Scientist: The target is maize mitochondrial gamma-aminobutyrate transaminase POP2: GVRGPSIDPIPICRERNIVEHVNKIAPRFQEGIKAFLGSPIVGEIRGLGLILGTEFVDNKSPNDPFPAEWGVGSIFGTECEKRGMLIRVAGDNIMLSPPLIMTPNEVEEIISKFGDALKATEERIGELKSRKN

The starting minibinder is: GPGNMMFEDMEDFEYFIAALAVQSALNAEMTLDKFRSELDLLIDMFKKMGPDDVDDEKFEELKQELLAEFEEEKANQ

Folding the sequences together gives this model.
């Protein structure tokens, strides 16, 4: 890996090929994941390049968190894991940081798996709401 | 492969930030205020979800360099 960020410009030549690659695929990755802002359980999707955070809230409002005991972030993380994606979870926030060298086909695969995991999570939340009255 | 969506250490995050953040923001045509907000969020996410060895002073220095670089590159466009 690279140490001493931006202070030392010499490594940039090798890193420039990676930067060009990321710039080619990041718009589609960002667009594809951010399309899931349409979900009723997603409040925000934010980030730079290939790193995106997602916040799960009820009614698309930061003032309507899900009950902490439901573990919505963990439910989503589990659904991702079932589909071969390991993500970071902190409460009802999750973070994607896929490999910088991923291909366009892999970008589409991640978008598809994210969507499938999200749908499964939405179904689980619907079940939880039914129990609460 | 693309299955691992997690930073493994501080070095990987520093590499992304140093190599990619300004260009990502320029390609997205962000304002300075927007870039600062997204950079703050990214650093905060890493502190909460990343490896244990976070160096706050190093991140603050990096943040200020990236903001300055962004302003310079935006002015040259």
């Amino acid at each position: 890996g690279v140490r001493g960020p931006s202070i030392d410009p010499i490594p940039i030549c090798r890193e420039r090929n990676i930067v060009e690659h990321v710039n080619k695929i990041a718009p589609r990755f960002q667009e594809g994941i951010k399309a899931f802002l349409g979900s009723p359980i997603v409040g925000e999707i934010r980030g730079l390049g290939l790193i995106l955070g997602t916040e799960f809230v009820d009614n698309k409002s930061p003032n309507d968190p899900f009950p902490a005991e439901w573990g919505v972030g963990s439910i989503f993380g589990t659904e991702c894991e079932k589909r071969g994606m390991l993500i970071r979870v902190a409460g009802d926030n999750i973070m994607l940081s896929p490999p910088l060298i991923m291909t366009p086909n892999e970008v589409e695969e991640i978008i598809s798996k994210f969507g499938d995991a999200l749908k499964a999570t939405e179904e689980r939340i619907g079940e939880l709401k039914s129990r609460k009255n | 492969g693309p299955g691992n969506m997690m930073f493994e250490d501080m070095e990987d995050f520093e590499y992304f930030i140093a190599a990619l953040a300004v260009q990502s923001a320029l390609n997205a045509e962000m304002t300075l205020d927007k870039f600062r907000s997204e950079l703050d969020l990214l650093i905060d996410m890493f502190k909460k979800m990343g490896p244990d060895d976070v160096d706050d002073e190093k991140f603050e220095e990096l943040k200020q360099e990236l903001l300055a670089e962004f302003e310079e590159e935006k002015a040259n466009q």

All structures and binding outcomes here are computed, not measured.

Binder M6, in a loop, rests against target L86, I87 and R88. With M6G, would binding get stronger?

Colleague: No, it is predicted to weaken, and no reliable pose emerges. Glycine probably gives up useful packing and loosens the loop. The start remains the incumbent.

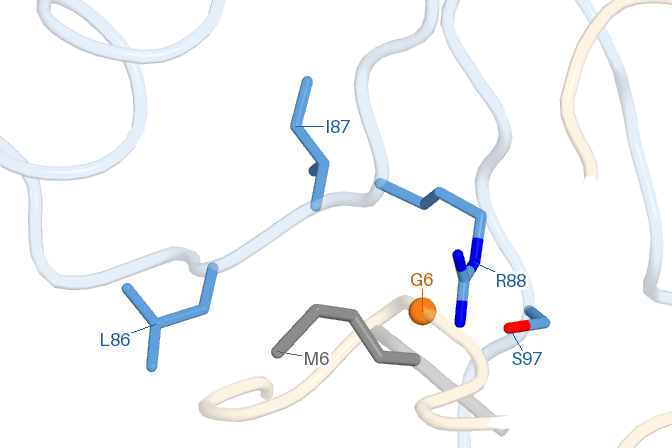
M6G near target L86, I87, R88 and S97, with the old side chain gray, the new orange and target residues blue. Each close-up shows one of several predicted models, with close polar atoms joined by dashes; only those that persist from model to model count as bonds in the text.

Scientist: Binder M49, in helix 2, contacts target R88, A90 and N93 through M95, and its backbone hydrogen-bonds to R88. Is binding lost with M49Q?

Colleague: Yes, predicted binding declines, and the pose is uncertain. A polar amide may suit this patch less than methionine does.

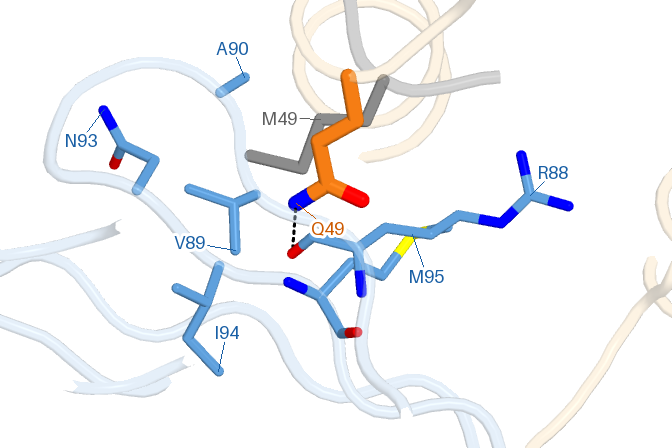
M49Q near target R88, A90, N93 and M95.

Scientist: Binder N27 hydrogen-bonds to target N23, and binder S37 to target R46. Is N27T/S37L going to bind worse?

Colleague: Yes, it is predicted to be worse. Without a dependable pose, lost hydrogen bonds are only a guess, and neither edit can be singled out.

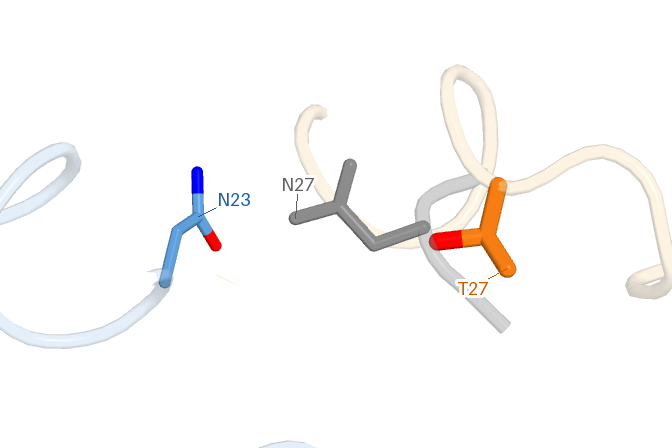
N27T near target N23, overlaid on the earlier pose.

Scientist: N27H/E69Q changes that same partner of target N23, plus a helix 3 residue without lasting target contact. Is it favourable?

Colleague: It is predicted to be neutral, so the incumbent stays. Binder H27 lies against target N23 and hydrogen-bonds to its backbone, plausibly filling asparagine's role. Binder Q69 stays off the interface.

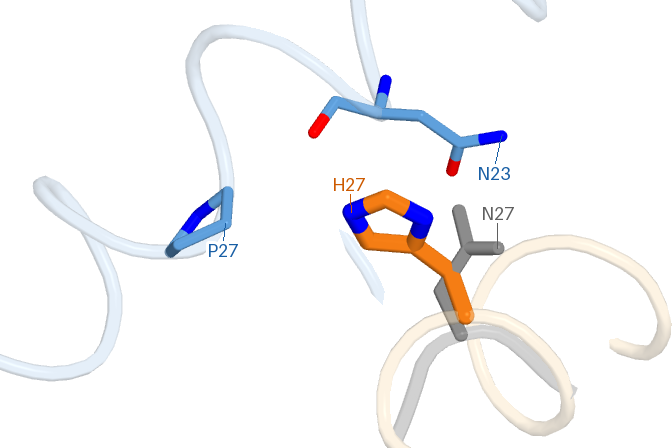
N27H near target N23 and P27.

Scientist: Binder M5 contacts target M85 through I87, P98 and I110, beside binder M6 on target L86 through R88. Binder Y15 meets target E15, I18 and L100, and binder L42 meets target I51. Would M5F/M6F/Y15E/L42V strengthen binding?

Colleague: No, predicted binding weakens. The design cannot be placed reliably, so contacts don't reveal which edit matters.

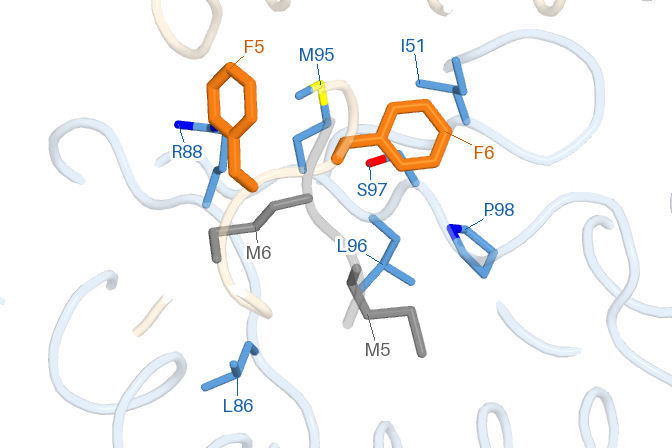
M5F/M6F near target L86, R88, S97 and P98, overlaid on the earlier pose.

Scientist: Binder L20, in helix 1, sits against target V19, V22 and L100. Is binding lost with L20G?

Colleague: No, predicted binding improves, making this the incumbent. Binder G20 only grazes target V22, N23 and G49, and the pose shifts. Binder F16 gains target S97 and P98, and binder A21 gains target L48, while some packing on target L86 and V19 goes. Leucine's bulk may have kept the helix from settling.

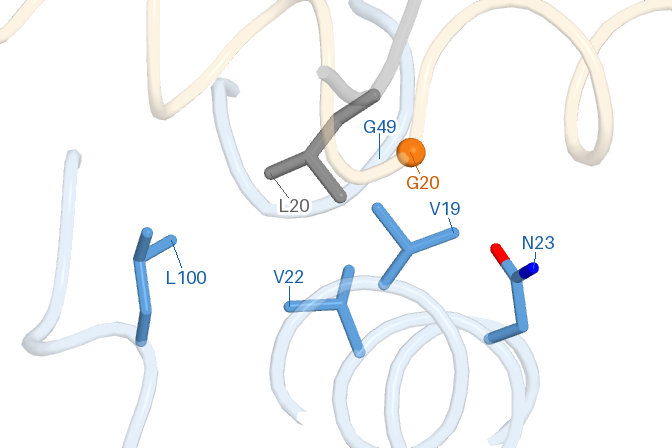
L20G near target V19, V22, N23, G49 and L100.

Scientist: Binder F7 touches target I51, M95 and S97, with a backbone hydrogen bond to R88. Binder G50, also in a loop, has no regular partner. Is F7I/G50Y going to bind worse?

Colleague: No, it is predicted to bind far better, and both edits carry forward. Binder I7 keeps target M95 and S97, binder Y50 lies against target R88, and binder G3 gains a backbone hydrogen bond with target G84. An aromatic ring against arginine could help, but neither edit is tested alone.

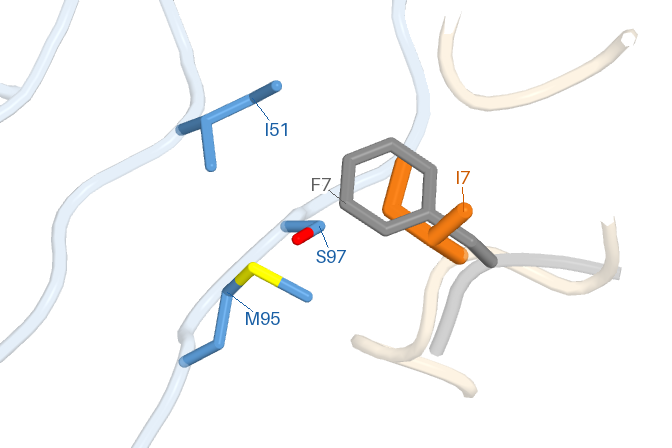
F7I near target I51, M95 and S97.

Scientist: Binder L41 contacts target R46, and binder M49 covers target R88 through A90 and N93 through M95. Binder K48 and E65 skim target A90 and I10, respectively. Is L41A/K48A/M49Q/E65D favourable?

Colleague: Neither favourable nor harmful in the prediction, so it is not kept. The alanines retain those contacts, and binder D65 has no steady one. Binder Q49 hydrogen-bonds to the backbone of target V89, A90 and N93, perhaps offsetting reduced packing in this design.

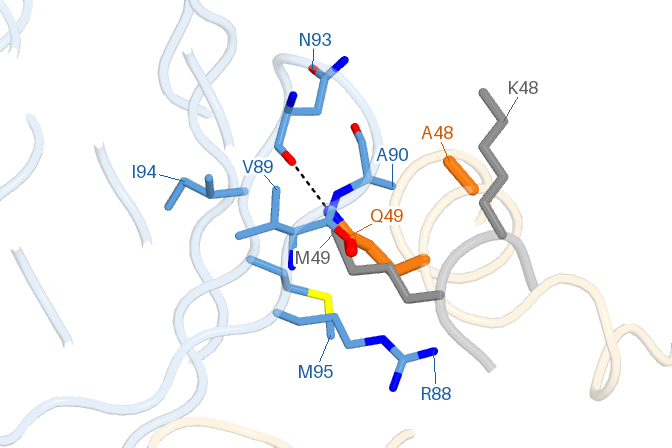
M49Q/K48A near target R88, V89, A90 and N93.

Scientist: Binder I7 and M49 sit as described. Binder Y15 contacts target P11, I12, E15 and L100, while binder S24 brushes target L48 and G49. Would I7L/Y15W/S24V/M49D strengthen binding?

Colleague: No, predicted binding weakens greatly. Binder L7 keeps target S97, binder W15 meets target R14 and E15, and binder V24 meets target L48. Binder D49 forms a salt bridge with target R88 but abandons the remaining patch. That lost coverage may contribute, though the other edits could too.

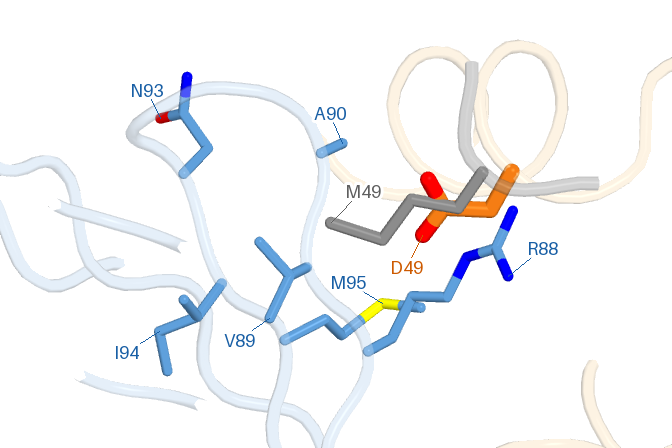
M49D near target R88, A90, N93 and M95.

Scientist: Binder M6 still lies along target L86 through R88, and binder F16 touches target I51, S97, P98 and L100. Is binding lost with M6N/F16I?

Colleague: Yes, modelled binding declines. Binder N6 merely skims target S97, and binder I16 keeps target I51 and L100. Given M6G, losing methionine's packing is a plausible cause.

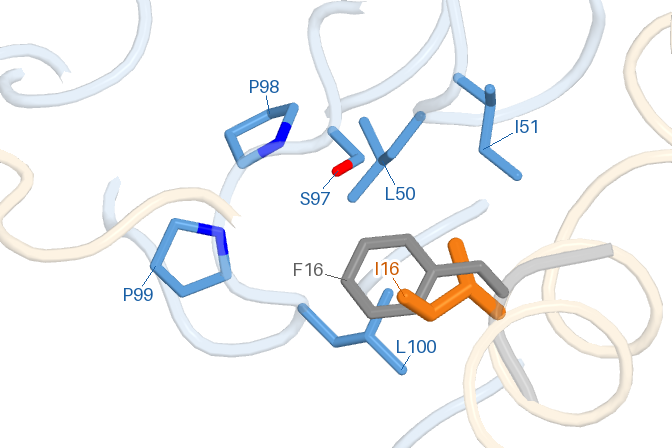
F16I near target I51, S97, P98 and L100.

Scientist: Binder L41 leans on target R46, while binder E73, in helix 3, lacks a steady partner. Is L41D/E73F going to bind worse?

Colleague: Yes, worse in the prediction. Binder D41 forms a salt bridge with target R46, and binder F73 remains unengaged. Charge pairing may not repay the lost nonpolar contact, although the distant edit could also matter.

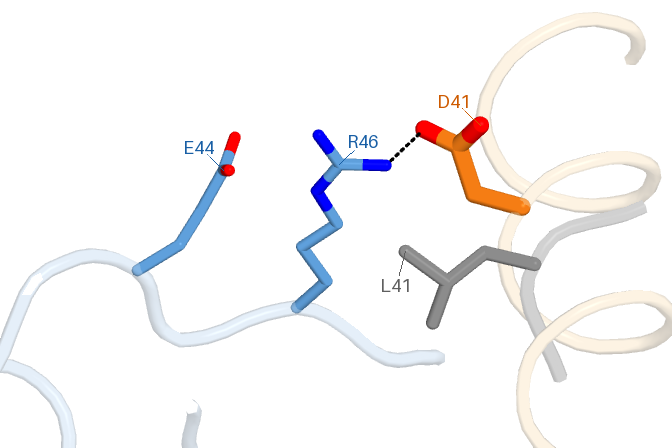
L41D near target E44 and R46.

Scientist: I7F/Y15E/F16T/L41F changes the binder's loop contact with target M95 and S97, its helix 1 contacts around target E15, P98 and L100, and its packing against target R46. Is it favourable?

Colleague: Yes, it is predicted to be favourable and becomes the incumbent. Binder F7 regains target I51, and binder F41 spans target R46 and G53. Binder E15 disengages, while binder T16 keeps target I51 and L100. The new aromatic packing may outweigh what helix 1 gives up, but the credit belongs to the set.

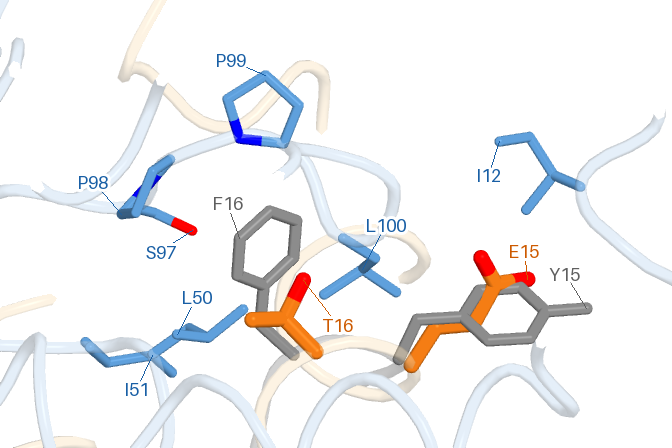
F16T/Y15E near target I12, I51, P98 and L100.

Scientist: Binder M5 nestles among target M85, I87, S97, P98 and I110, and binder A19 touches target V22. Would M5F/A19I strengthen binding?

Colleague: No, predicted binding stays about the same, and the incumbent stands. Binder F5 adds target L96 and P99, keeping the backbone hydrogen bonds to L86 and S97. Binder I19 adds target V19. The extra contacts bring no evident benefit.

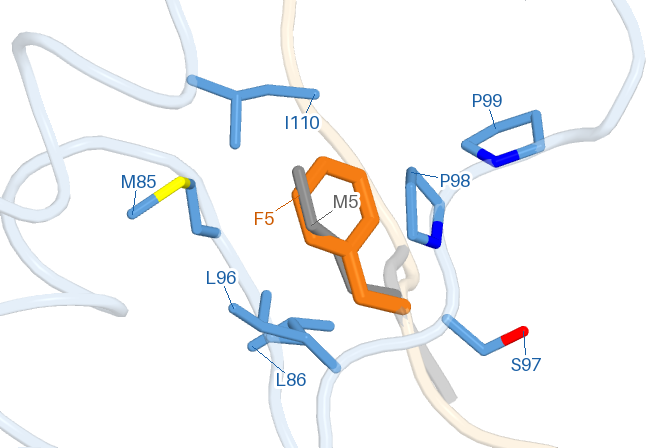
M5F near target M85, L96, P99 and I110.

Scientist: Binder L39, in helix 2, contacts target L48. Is binding lost with L39S?

Colleague: No, predicted binding is preserved, though the edit is not kept. Binder S39 hardly reaches target L48, suggesting this contact is dispensable, perhaps because other binder residues cover that leucine.

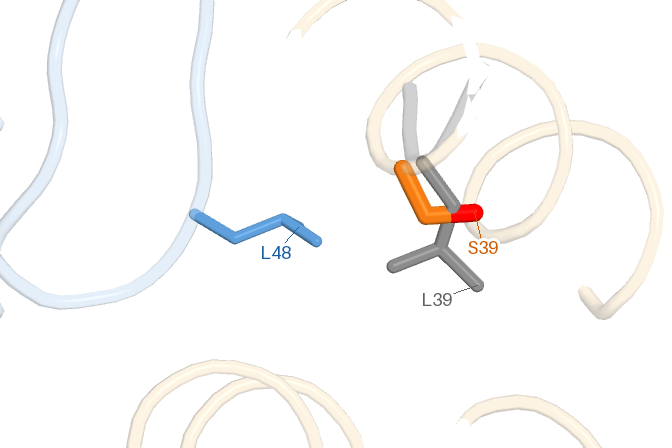
L39S near target L48.

Scientist: Binder M5 occupies its site by target I87 and P98. Binder I17 and L42 share target I51, the latter also touching G47 and L48, and binder M45 meets target N93 and M95. Is M5V/I17P/L42Y/M45R going to bind worse?

Colleague: Yes, far worse by prediction, with no trustworthy pose. Proline may disrupt helix 1, and the other edits may spoil nonpolar packing, but their effects cannot be separated.

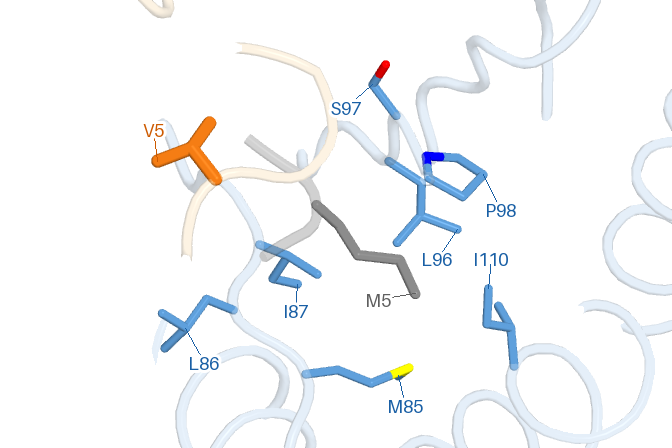
M5V near target M85, I87, P98 and I110, overlaid on the earlier pose.

Scientist: M5F/M49Q replaces the binder methionines lying by target P98 and across the target's R88 and M95 strands. Is that favourable?

Colleague: No, it is predicted to be unfavourable. Binder F5 keeps its backbone hydrogen bonds. Binder Q49 bonds to the backbone of target N93 but loses packing against V89, I94 and M95. That loss may be responsible, though each edit is tolerated in another combination.

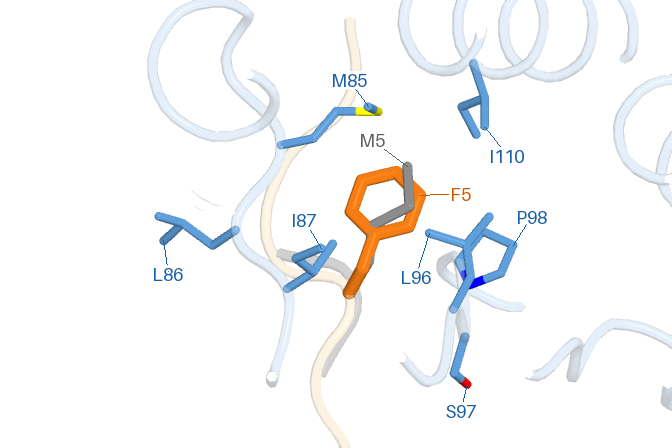
M5F near target M85, L86, S97 and P98.

Scientist: Binder M6 contacts target L86 through R88, and binder T16 contacts target I51 and L100. Binder S24 and M30 touch target L48, with the serine also hydrogen-bonding to the backbone of target G49. Would M6Y/T16F/S24V/M30V strengthen binding?

Colleague: No, predicted binding falls sharply. Binder F16 adds target S97 through P99, but binder Y6 loses target I87, binder V24 loses the hydrogen bond, and binder V30 disengages. Those losses probably outweigh the gain.

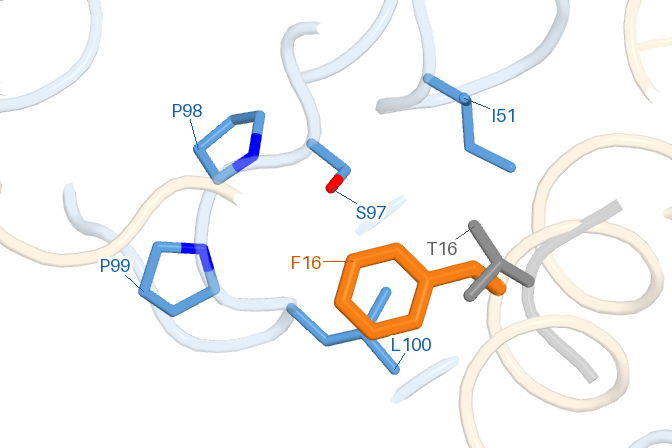
T16F near target I51 and S97 through L100.

Scientist: Binder F46, in helix 2, only brushes target M95. Is binding lost with F46L?

Colleague: No, modelled binding holds, and the incumbent stays. Binder L46 makes similarly faint contact, so the ring seems unnecessary here.

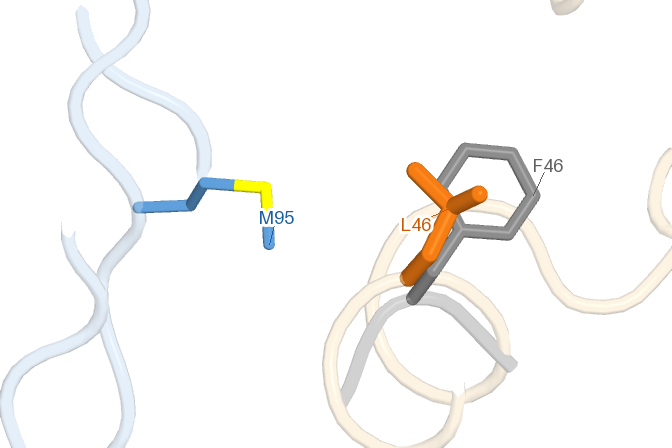
F46L near target M95.

Scientist: Binder A19 touches target V22, binder S37 and E38 hold target R46 by hydrogen bond and salt bridge respectively, and binder M49 covers its usual patch. Is A19V/S37F/E38Q/M49L going to bind worse?

Colleague: No, it is expected to bind about equally. Binder V19 adds target I18, V19 and L100. Binder F37 lies against target R46, binder Q38 loses the salt bridge, and binder L49 keeps most of methionine's contacts. Added packing may balance the lost polar bonds.

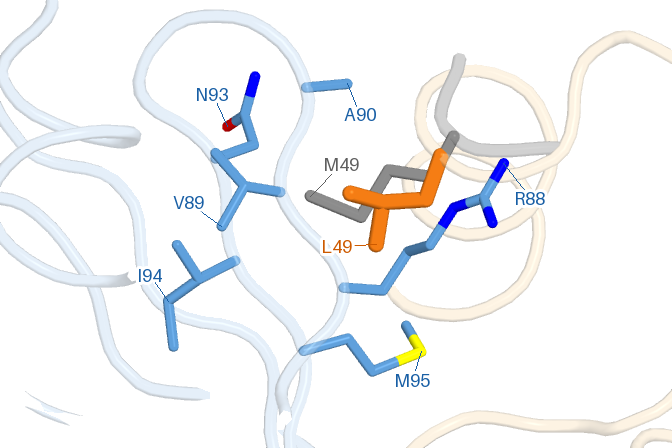
M49L near target R88, V89, A90, I94 and M95.

Scientist: Which design is best overall?

Colleague: The incumbent, carrying Y15E/F16T/L20G/L41F/G50Y, is predicted to bind far better than the start: GPGNMMFEDMEDFEETIAAGAVQSALNAEMTLDKFRSELDFLIDMFKKMYPDDVDDEKFEELKQELLAEFEEEKANQ

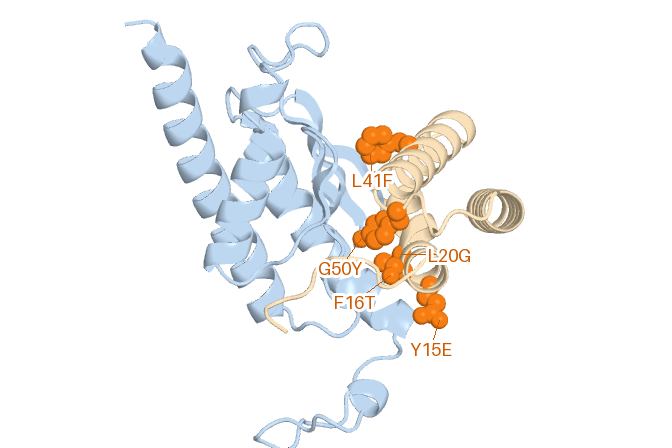
The final complex, with the target pale blue, the binder pale orange and side chains differing from the start as orange spheres.

Scientist: What does this target want from a binder?

Colleague: The predictions favour a loop whose backbone pairs with target L86 and S97, with a large nonpolar side chain at binder position 5 and methionine at 6. Every design replacing binder M6 fares worse.

In helix 1, they favour glycine over leucine at binder position 20, the only improvement isolated to a single edit. Binder S24 offers a hydrogen bond to the target backbone, and binder positions 15 and 16 need not be aromatic. Binder F7, I17 and L42 give nonpolar cover to target I51.

Around helix 2, they favour broad packing, with binder F41 against target R46, binder Y50 against target R88, and methionine, or possibly leucine, at binder position 49. Binder positions 39 and 46 tolerate smaller residues.

The predictions also suggest avoiding aspartate at binder positions 41 and 49 despite its salt bridges, valine at 24, and proline within helix 1, although all that evidence comes from combined edits. Glutamine at binder position 49 is risky, holding level only in a design where it keeps much of the packing and also hydrogen-bonds along the target backbone.